# Editing a minibinder against a YHS domain protein

The target was a YHS domain-containing (seleno)protein from Sedimentitalea.

Target sequence: MMKMTPFPHLQLSWLATLCIGLIGAMSMAHADAPVFSADHGKAVDGYDVVTYFNSDTPLPGDPMHAVIWKGAVWQFVSRQNREQFEANPRAYAPQYGGYCAFGVSQGMVLETDPMLYRIEGGKLYLIHNKAVWSQWVEDMAGYIAEADTRWPTVLRDD

Starting binder: DELEKAVEALEKYPEEGVLQIYQILQNDDTSPEARKLAYKLLDEIAKNEELQKIFEEKVPGFKIDEDGDTILRKRTPEELKQ

A model of the two together, with the target as the first chain:
Amino acid sequence: MMKMTPFPHLQLSWLATLCIGLIGAMSMAHADAPVFSADHGKAVDGYDVVTYFNSDTPLPGDPMHAVIWKGAVWQFVSRQNREQFEANPRAYAPQYGGYCAFGVSQGMVLETDPMLYRIEGGKLYLIHNKAVWSQWVEDMAGYIAEADTRWPTVLRDD
Amino acid sequence: DELEKAVEALEKYPEEGVLQIYQILQNDDTSPEARKLAYKLLDEIAKNEELQKIFEEKVPGFKIDEDGDTILRKRTPEELKQ
Repeated sequence: MMKMTPFPHLQLSWLATLCIGLIGAMSMAHADAPVFSADHGKAVDGYDVVTYFNSDTPLPGDPMHAVIWKGAVWQFVSRQNREQFEANPRAYAPQYGGYCAFGVSQGMVLETDPMLYRIEGGKLYLIHNKAVWSQWVEDMAGYIAEADTRWPTVLRDD
Repeated sequence: DELEKAVEALEKYPEEGVLQIYQILQNDDTSPEARKLAYKLLDEIAKNEELQKIFEEKVPGFKIDEDGDTILRKRTPEELKQ
């Protein structure tokens, strides 16, 4: 028989304390890098990944149209783009978790510039900066092949 | 290990645990460590049909994609000010 207390905030505080206390001392001294790069919690710096495929240029998304998927927040310019992503997230999500494709090919986990991208074979690849871009474009197929061998193992700490 | 203890707690208090995980993930001020564990617990929920059903009942906009990963609508900044 469940007792209803007259102090709901005490019950909620107890439940919050219980959940936090039981998952407790999360001293994460050595954690793998997350599957998706999410600087400040947002995948692809908040850019709408659907716009890489359906617009002349990628566009920043809007917090009004957002989902949580694979450890990151994904923002979209419209409800329609959000729904397209929801129906098939992997059709739009960047390869290698949105980390630099060249970086992964070299065993590194690097953040990316949302404006430095290439779509190859219907797949979105992101690059760290313009200096890396210059190297990337010299042999994209070779770097992709190498990155495929290291992903996702490159995320492991050690 | 810590994940294992958290899963045991979630199994013991499933309705409360699901709501706490949801609240952690909706709150932008939650520590990165707590958020990371909450994401791992979401993965465990997706593998457990009873927990998945509870999450679907309690949380609007929760889905499982075709590869078994969770998709969860994020409340707007205005909704979070409540």

All structures and binding outcomes here were computational predictions, and none was measured.

## Trial 1: T30→S

We began with T30→S, in a binder loop that had no steady contact with the target. The predicted effect was negligible. Serine found no partner either, so the missing methyl group probably mattered little. The starting binder remained the working design.

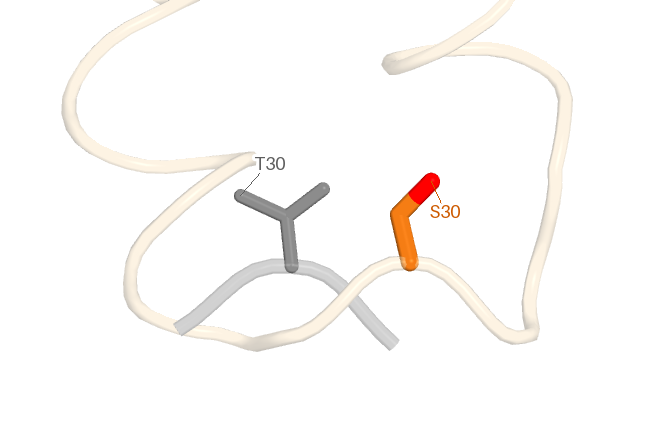
T30→S, with no target residue near enough to draw; close-ups show old side chains in gray, new ones in orange and target residues in blue. Each close-up shows one of several predicted models, with close polar atoms joined by dashes; the text follows the consensus of the predictions, so the two can differ.

## Trial 2: Q20→Y, D67→E and D69→W

Binder Q20, in helix 2, rested on target L15. Loop residue D67 formed a salt bridge with target R90, while D69, in strand 2, bridged to target K70 and R90. Changing all three was predicted to diminish binding sharply, and the edits were dropped.

No reliable binding pose emerged. Tryptophan cannot replace an acid between two positive side chains, which made D69→W a plausible culprit, although it was never tried alone.

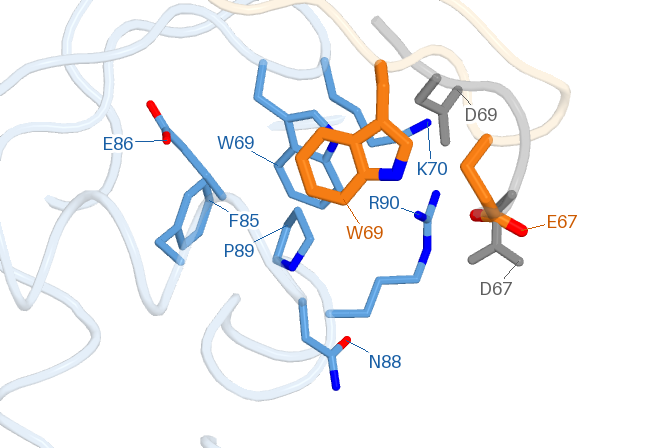
D69→W and D67→E, overlaid on the earlier pose near target W69, K70 and R90.

## Trial 3: E2→K, Q20→K and L25→N

Binder E2, in helix 1, had no steady partner. In helix 2, Q20 touched target L15 and L25 grazed target I68. Together, these edits were expected neither to help nor to hurt.

Now K2 met target G21, K20 met target L18, and N25 lay against target I68. Binder Y13 also picked up target W14, but binder R73 lost its salt bridge to target E86. Gains and losses may have cancelled, and we kept the working design.

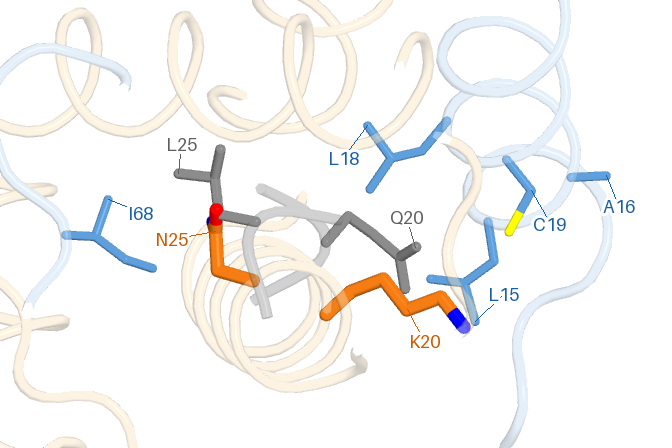
Q20→K and L25→N beside target L15, L18 and I68.

## Trial 4: K74→M

Binder K74 sat in the loop after strand 2. Its backbone hydrogen-bonded to that of target A66, and it lay across target A66, I68 and V73. Methionine here was predicted to boost binding, giving us a new working design.

The backbone bond survived, and the side chain traded target V73 for V67. Elsewhere, binder L25 settled onto target I68 and binder D65 onto target P89. A long, flexible, uncharged side chain plausibly suited this hydrophobic strand.

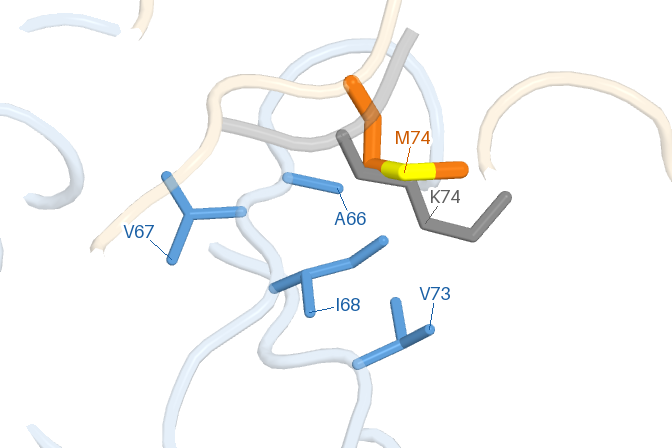
K74→M against target A66, V67, I68 and V73.

## Trial 5: L25→V and D65→E

Next came binder L25, now resting on target I68, and D65 in strand 1, which hydrogen-bonded to target W69 and touched target P89. The predicted effect of the pair was strongly negative, so neither edit was kept.

The complex could no longer be placed with confidence. Both edits were conservative, but consider their reach: valine may have fallen short of target I68, or glutamate may have overshot the hydrogen bond.

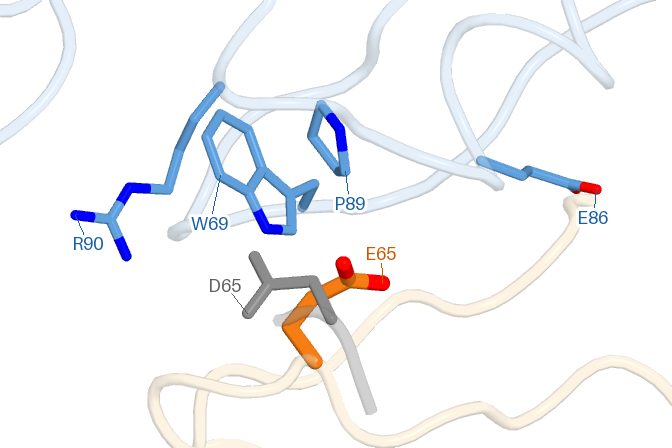
D65→E near target W69, E86, P89 and R90.

## Trial 6: Y13→K

Binder Y13, in the loop after helix 1, lay against target F7 and Q11. Lysine was expected to hurt binding, and the tyrosine stayed.

K13 held no steady contact and the pose shifted, separating binder A9 from target W14 and binder D65 from target P89. The flat aromatic ring had probably offered a packing surface that a mobile, charged chain could not.

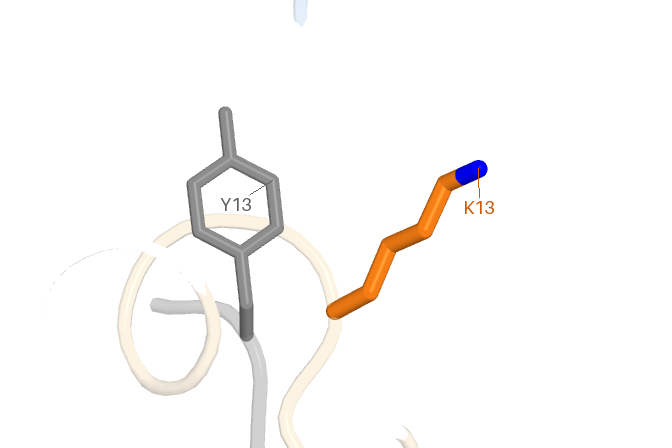
Y13→K with the old binder overlaid on the new pose, and no target residue close enough to draw.

## Trial 7: I24→T

Binder I24, in helix 2, had no lasting target contact. Predicted binding was about the same with threonine. It made no steady contact either, suggesting that the interface depended little on this side chain. The working design stood.

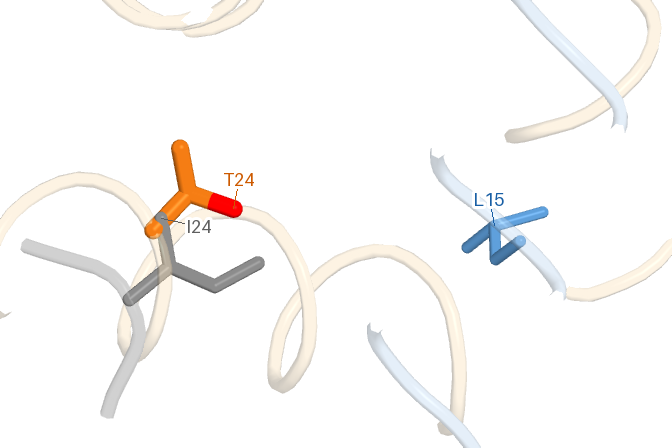
I24→T near target L15.

## Trial 8: D67→Y and L72→Y

Binder D67 still formed its salt bridge with target R90. L72, in strand 2, both touched target I68 and hydrogen-bonded to it, backbone to backbone. The two tyrosines were expected to hurt binding badly and were discarded.

There was no dependable pose to inspect. One edit removed a charge partner for the arginine, while the other may have crowded the paired strands. Either could have been responsible.

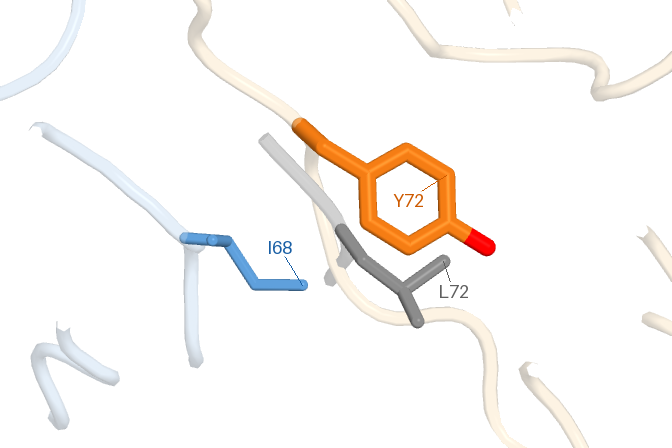
L72→Y beside target I68.

## Trial 9: Y13→E and E66→H

Here we changed binder Y13, on target F7 and Q11, along with loop residue E66, which only brushed target N88. The predicted effect was a large negative one, leaving the working design as it was.

No convincing pose was found. Losing the ring at position 13 had already been unfavorable with lysine and probably contributed again, but the histidine's share was unknown.

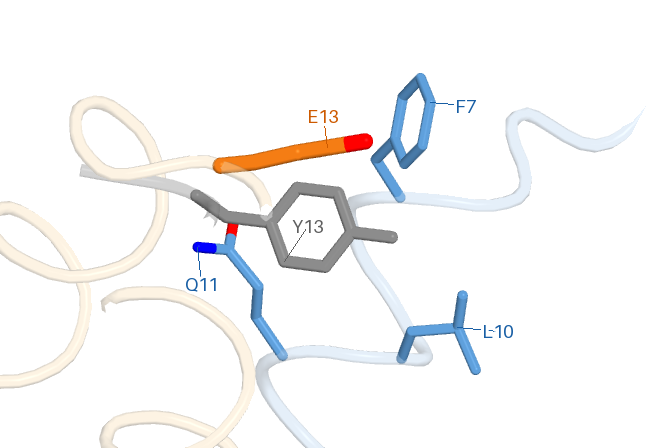
Y13→E, overlaid on the earlier pose near target F7, L10 and Q11.

## Trial 10: A9→T and R73→K

Binder A9, in helix 1, sat against target W14. R73, in strand 2, leaned on target R82 despite their shared positive charge. This pair was predicted to diminish binding greatly, and was set aside.

The pose moved. T9 lost the tryptophan and binder D65 lost target P89, while K73 stayed beside target R82. A branched, polar residue may have fitted poorly against the ring. Lysine also lacks the flat end that lets arginines stack, so neither edit could be cleared.

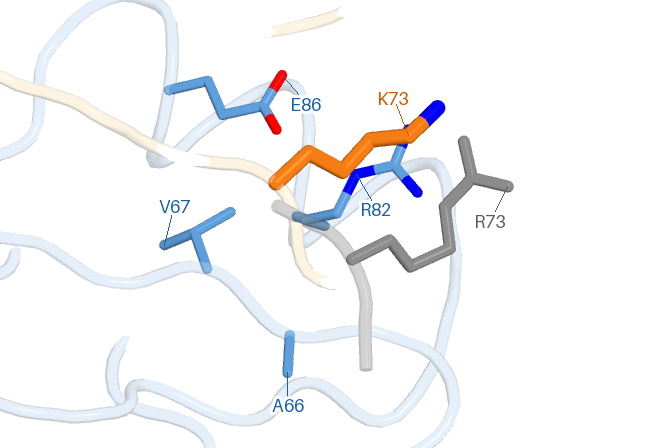
R73→K among target A66, V67, R82 and E86.

## Trial 11: E2→Q

In the working design, binder E2 touched target G21. Removing its charge had an essentially neutral predicted effect. Glutamine reached target L22, A25 and M26, but binder D65 slipped off target P89. The added contacts were perhaps too peripheral to matter, and the edit was not adopted.

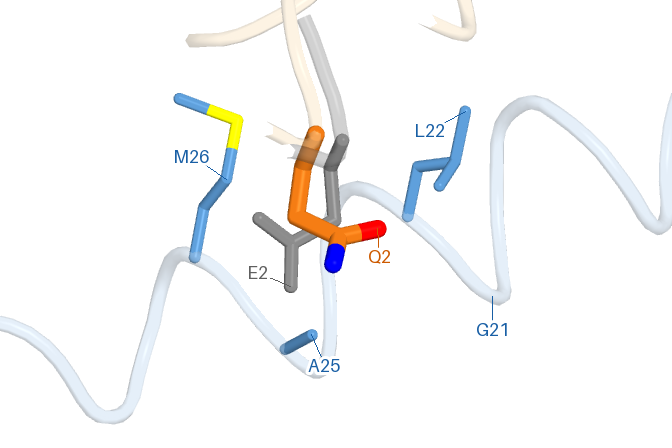
E2→Q with target G21, L22, A25 and M26, the old binder overlaid on the new pose.

## Trial 12: A6→V

Binder A6, in helix 1, made only glancing contact with target W14. Valine was expected to make little difference to binding, so alanine stayed.

V6 reached target L18 and binder L37 met target C19, while binder D65 again lost target P89. Extra hydrophobic packing here seemed merely to exchange one contact for others.

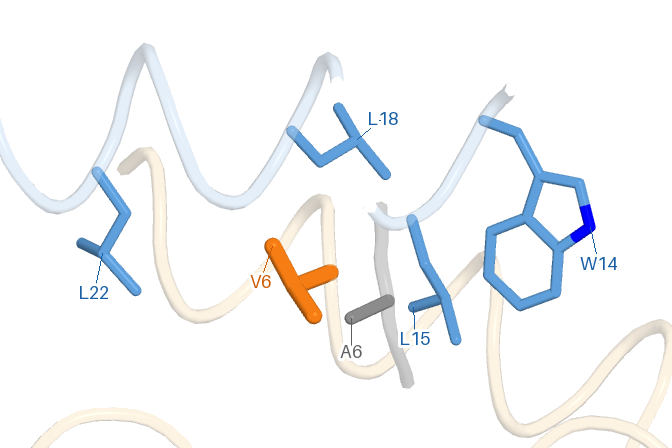
A6→V near target W14, L15, L18 and L22.

## Trial 13: A9→W, L10→I and R73→Y

In binder helix 1, A9 rested on target W14 and L10 skimmed it. Binder R73 lay against target R82. For these three edits, the predicted effect was heavily negative, and none was retained.

The model gave no trustworthy pose. Tryptophan may have been too bulky for the alanine's space. Notice, though, that both trials changing position 9 also changed position 73, so their roles could not be separated.

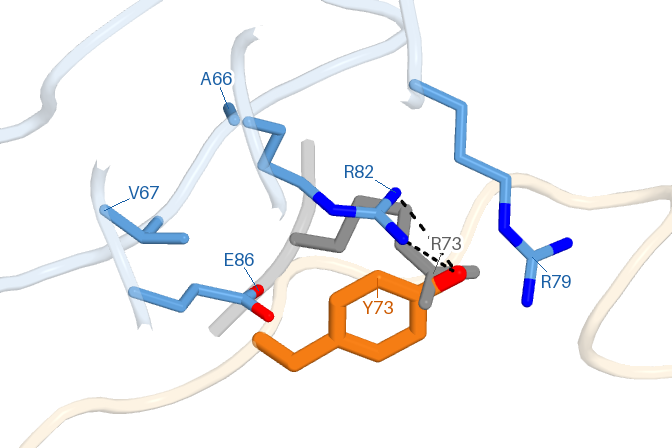
R73→Y near target R79, R82 and E86.

## Trial 14: K40→I and E66→M

Binder K40, in helix 3, had no steady target partner, and E66 only grazed target N88. These substitutions were expected to hurt binding severely, and the working design was unchanged.

No well-defined pose remained. The original contacts did not explain so large a loss, though replacing two charges with hydrophobic groups might have disturbed the binder itself.

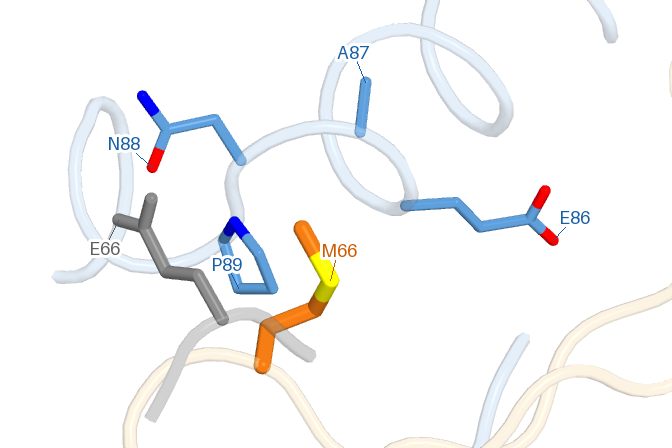
E66→M, overlaid on the earlier pose beside target E86, A87, N88 and P89.

## Trial 15: A34→S and E66→K

Binder A34, in helix 3, brushed target L22, and E66 had its faint contact with target N88. The predicted effect was positive, and both edits joined M74 in the working design.

K66 now lay against target N88, while S34 just reached target C19. Binder K63 gained a salt bridge to target E86, and binder E33 and L37 met target I23 and C19, respectively. Binder I71 lost target P89, and binder T76 lost target M64. A positive charge near target E86 may have been welcome, but neither edit was isolated.

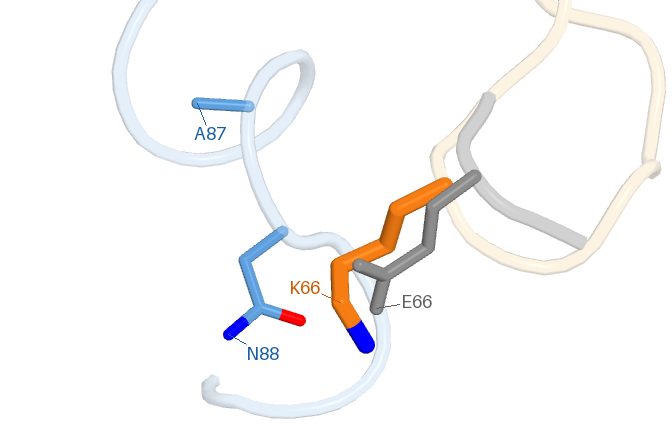
E66→K beside target A87 and N88.

## Trial 16: E16→A, Y39→L and M74→A

Binder E16, in helix 2, skimmed target W14. Y39, in helix 3, covered target I68 and G71, and M74 spanned target A66, V67 and I68. Shrinking all three was predicted to diminish binding, so we kept the larger residues.

A16 had no steady contact, L39 kept only target G71, and A74 kept only target A66, including the backbone bond. The pose shifted and binder L25 also left target I68. Despite new contacts, including binder L42 on that isoleucine, losing its original cover was a likely cost.

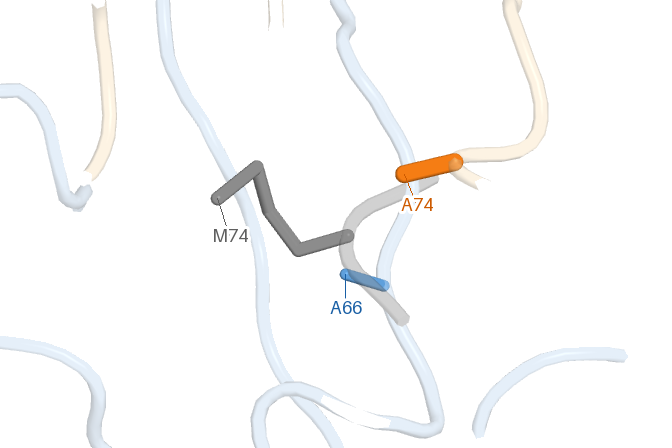
M74→A beside target A66, with the old binder overlaid on the new pose.

## Trial 17: K36→N, M74→K and E79→Q

Binder K36, in helix 3, grazed target M26, and E79, in helix 5, had no steady partner. M74 still spanned target A66, V67 and I68. The combination was expected to help binding and became the working design.

N36 held no steady contact, but Q79 hydrogen-bonded to the backbone of target M64. K74 kept the backbone bond and lay over target A66, I68 and V73. Binder T76 met target P63 and M64, and binder R73 regained its salt bridge to target E86.

Methionine had been favored over lysine earlier, so the accompanying edits or the changed background may explain this gain. Glutamine's amide can donate a hydrogen bond where glutamate cannot, but its contribution was not tested alone.

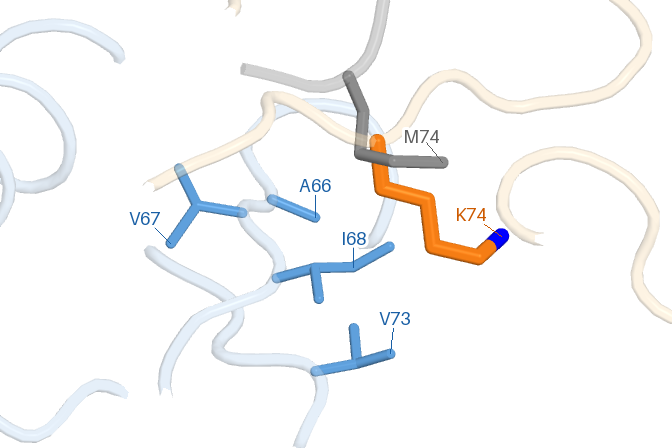
M74→K against target A66, V67, I68 and V73.

## The resulting design

The design from trial 17 was the best overall, with a confidently modelled interface and far better predicted binding than the start. It carried A34→S, K36→N, E66→K and E79→Q, with position 74 back at lysine.

Final binder: DELEKAVEALEKYPEEGVLQIYQILQNDDTSPESRNLAYKLLDEIAKNEELQKIFEEKVPGFKIDKDGDTILRKRTPEQLKQ

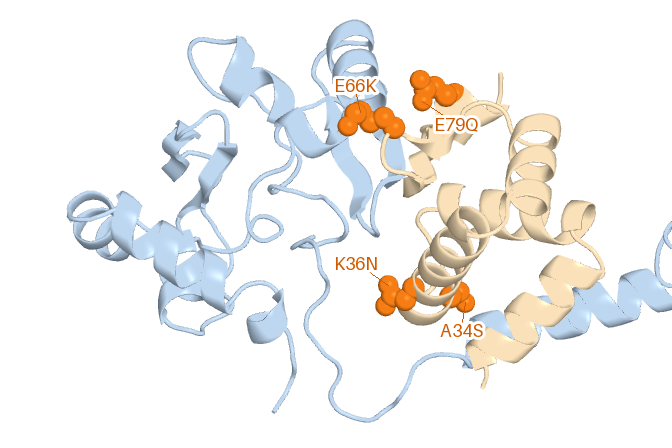
The final complex, with the target pale blue, the binder pale orange and side chains that differ from the start as orange spheres.

## What the predictions favored

The favored designs paired backbones, with binder positions 72 and 74 bonding to target I68 and A66. Binder L25, L72 and Y39 covered target I68, together with a long side chain at 74, either methionine or lysine.

Beside this hydrophobic patch, the predictions favored short acids: binder D65 for target W69, D67 for target R90, and D69 for target K70 and R90. Binder I71 rested on target W69, and R73 paired with target E86. Lysine at 66 and an amide at 79 belonged to favorable combinations. Around target W14, the best design kept a small residue at 9 and an aromatic ring at 13.

The clearest single edit to avoid was replacing that ring with lysine. Combinations that altered the three aspartates, enlarged position 9 while replacing R73, or put histidine or methionine at 66 were also disfavored, as was trimming positions 16, 39 and 74 together. Extra contacts from positions 2 and 6 brought no predicted gain on their own.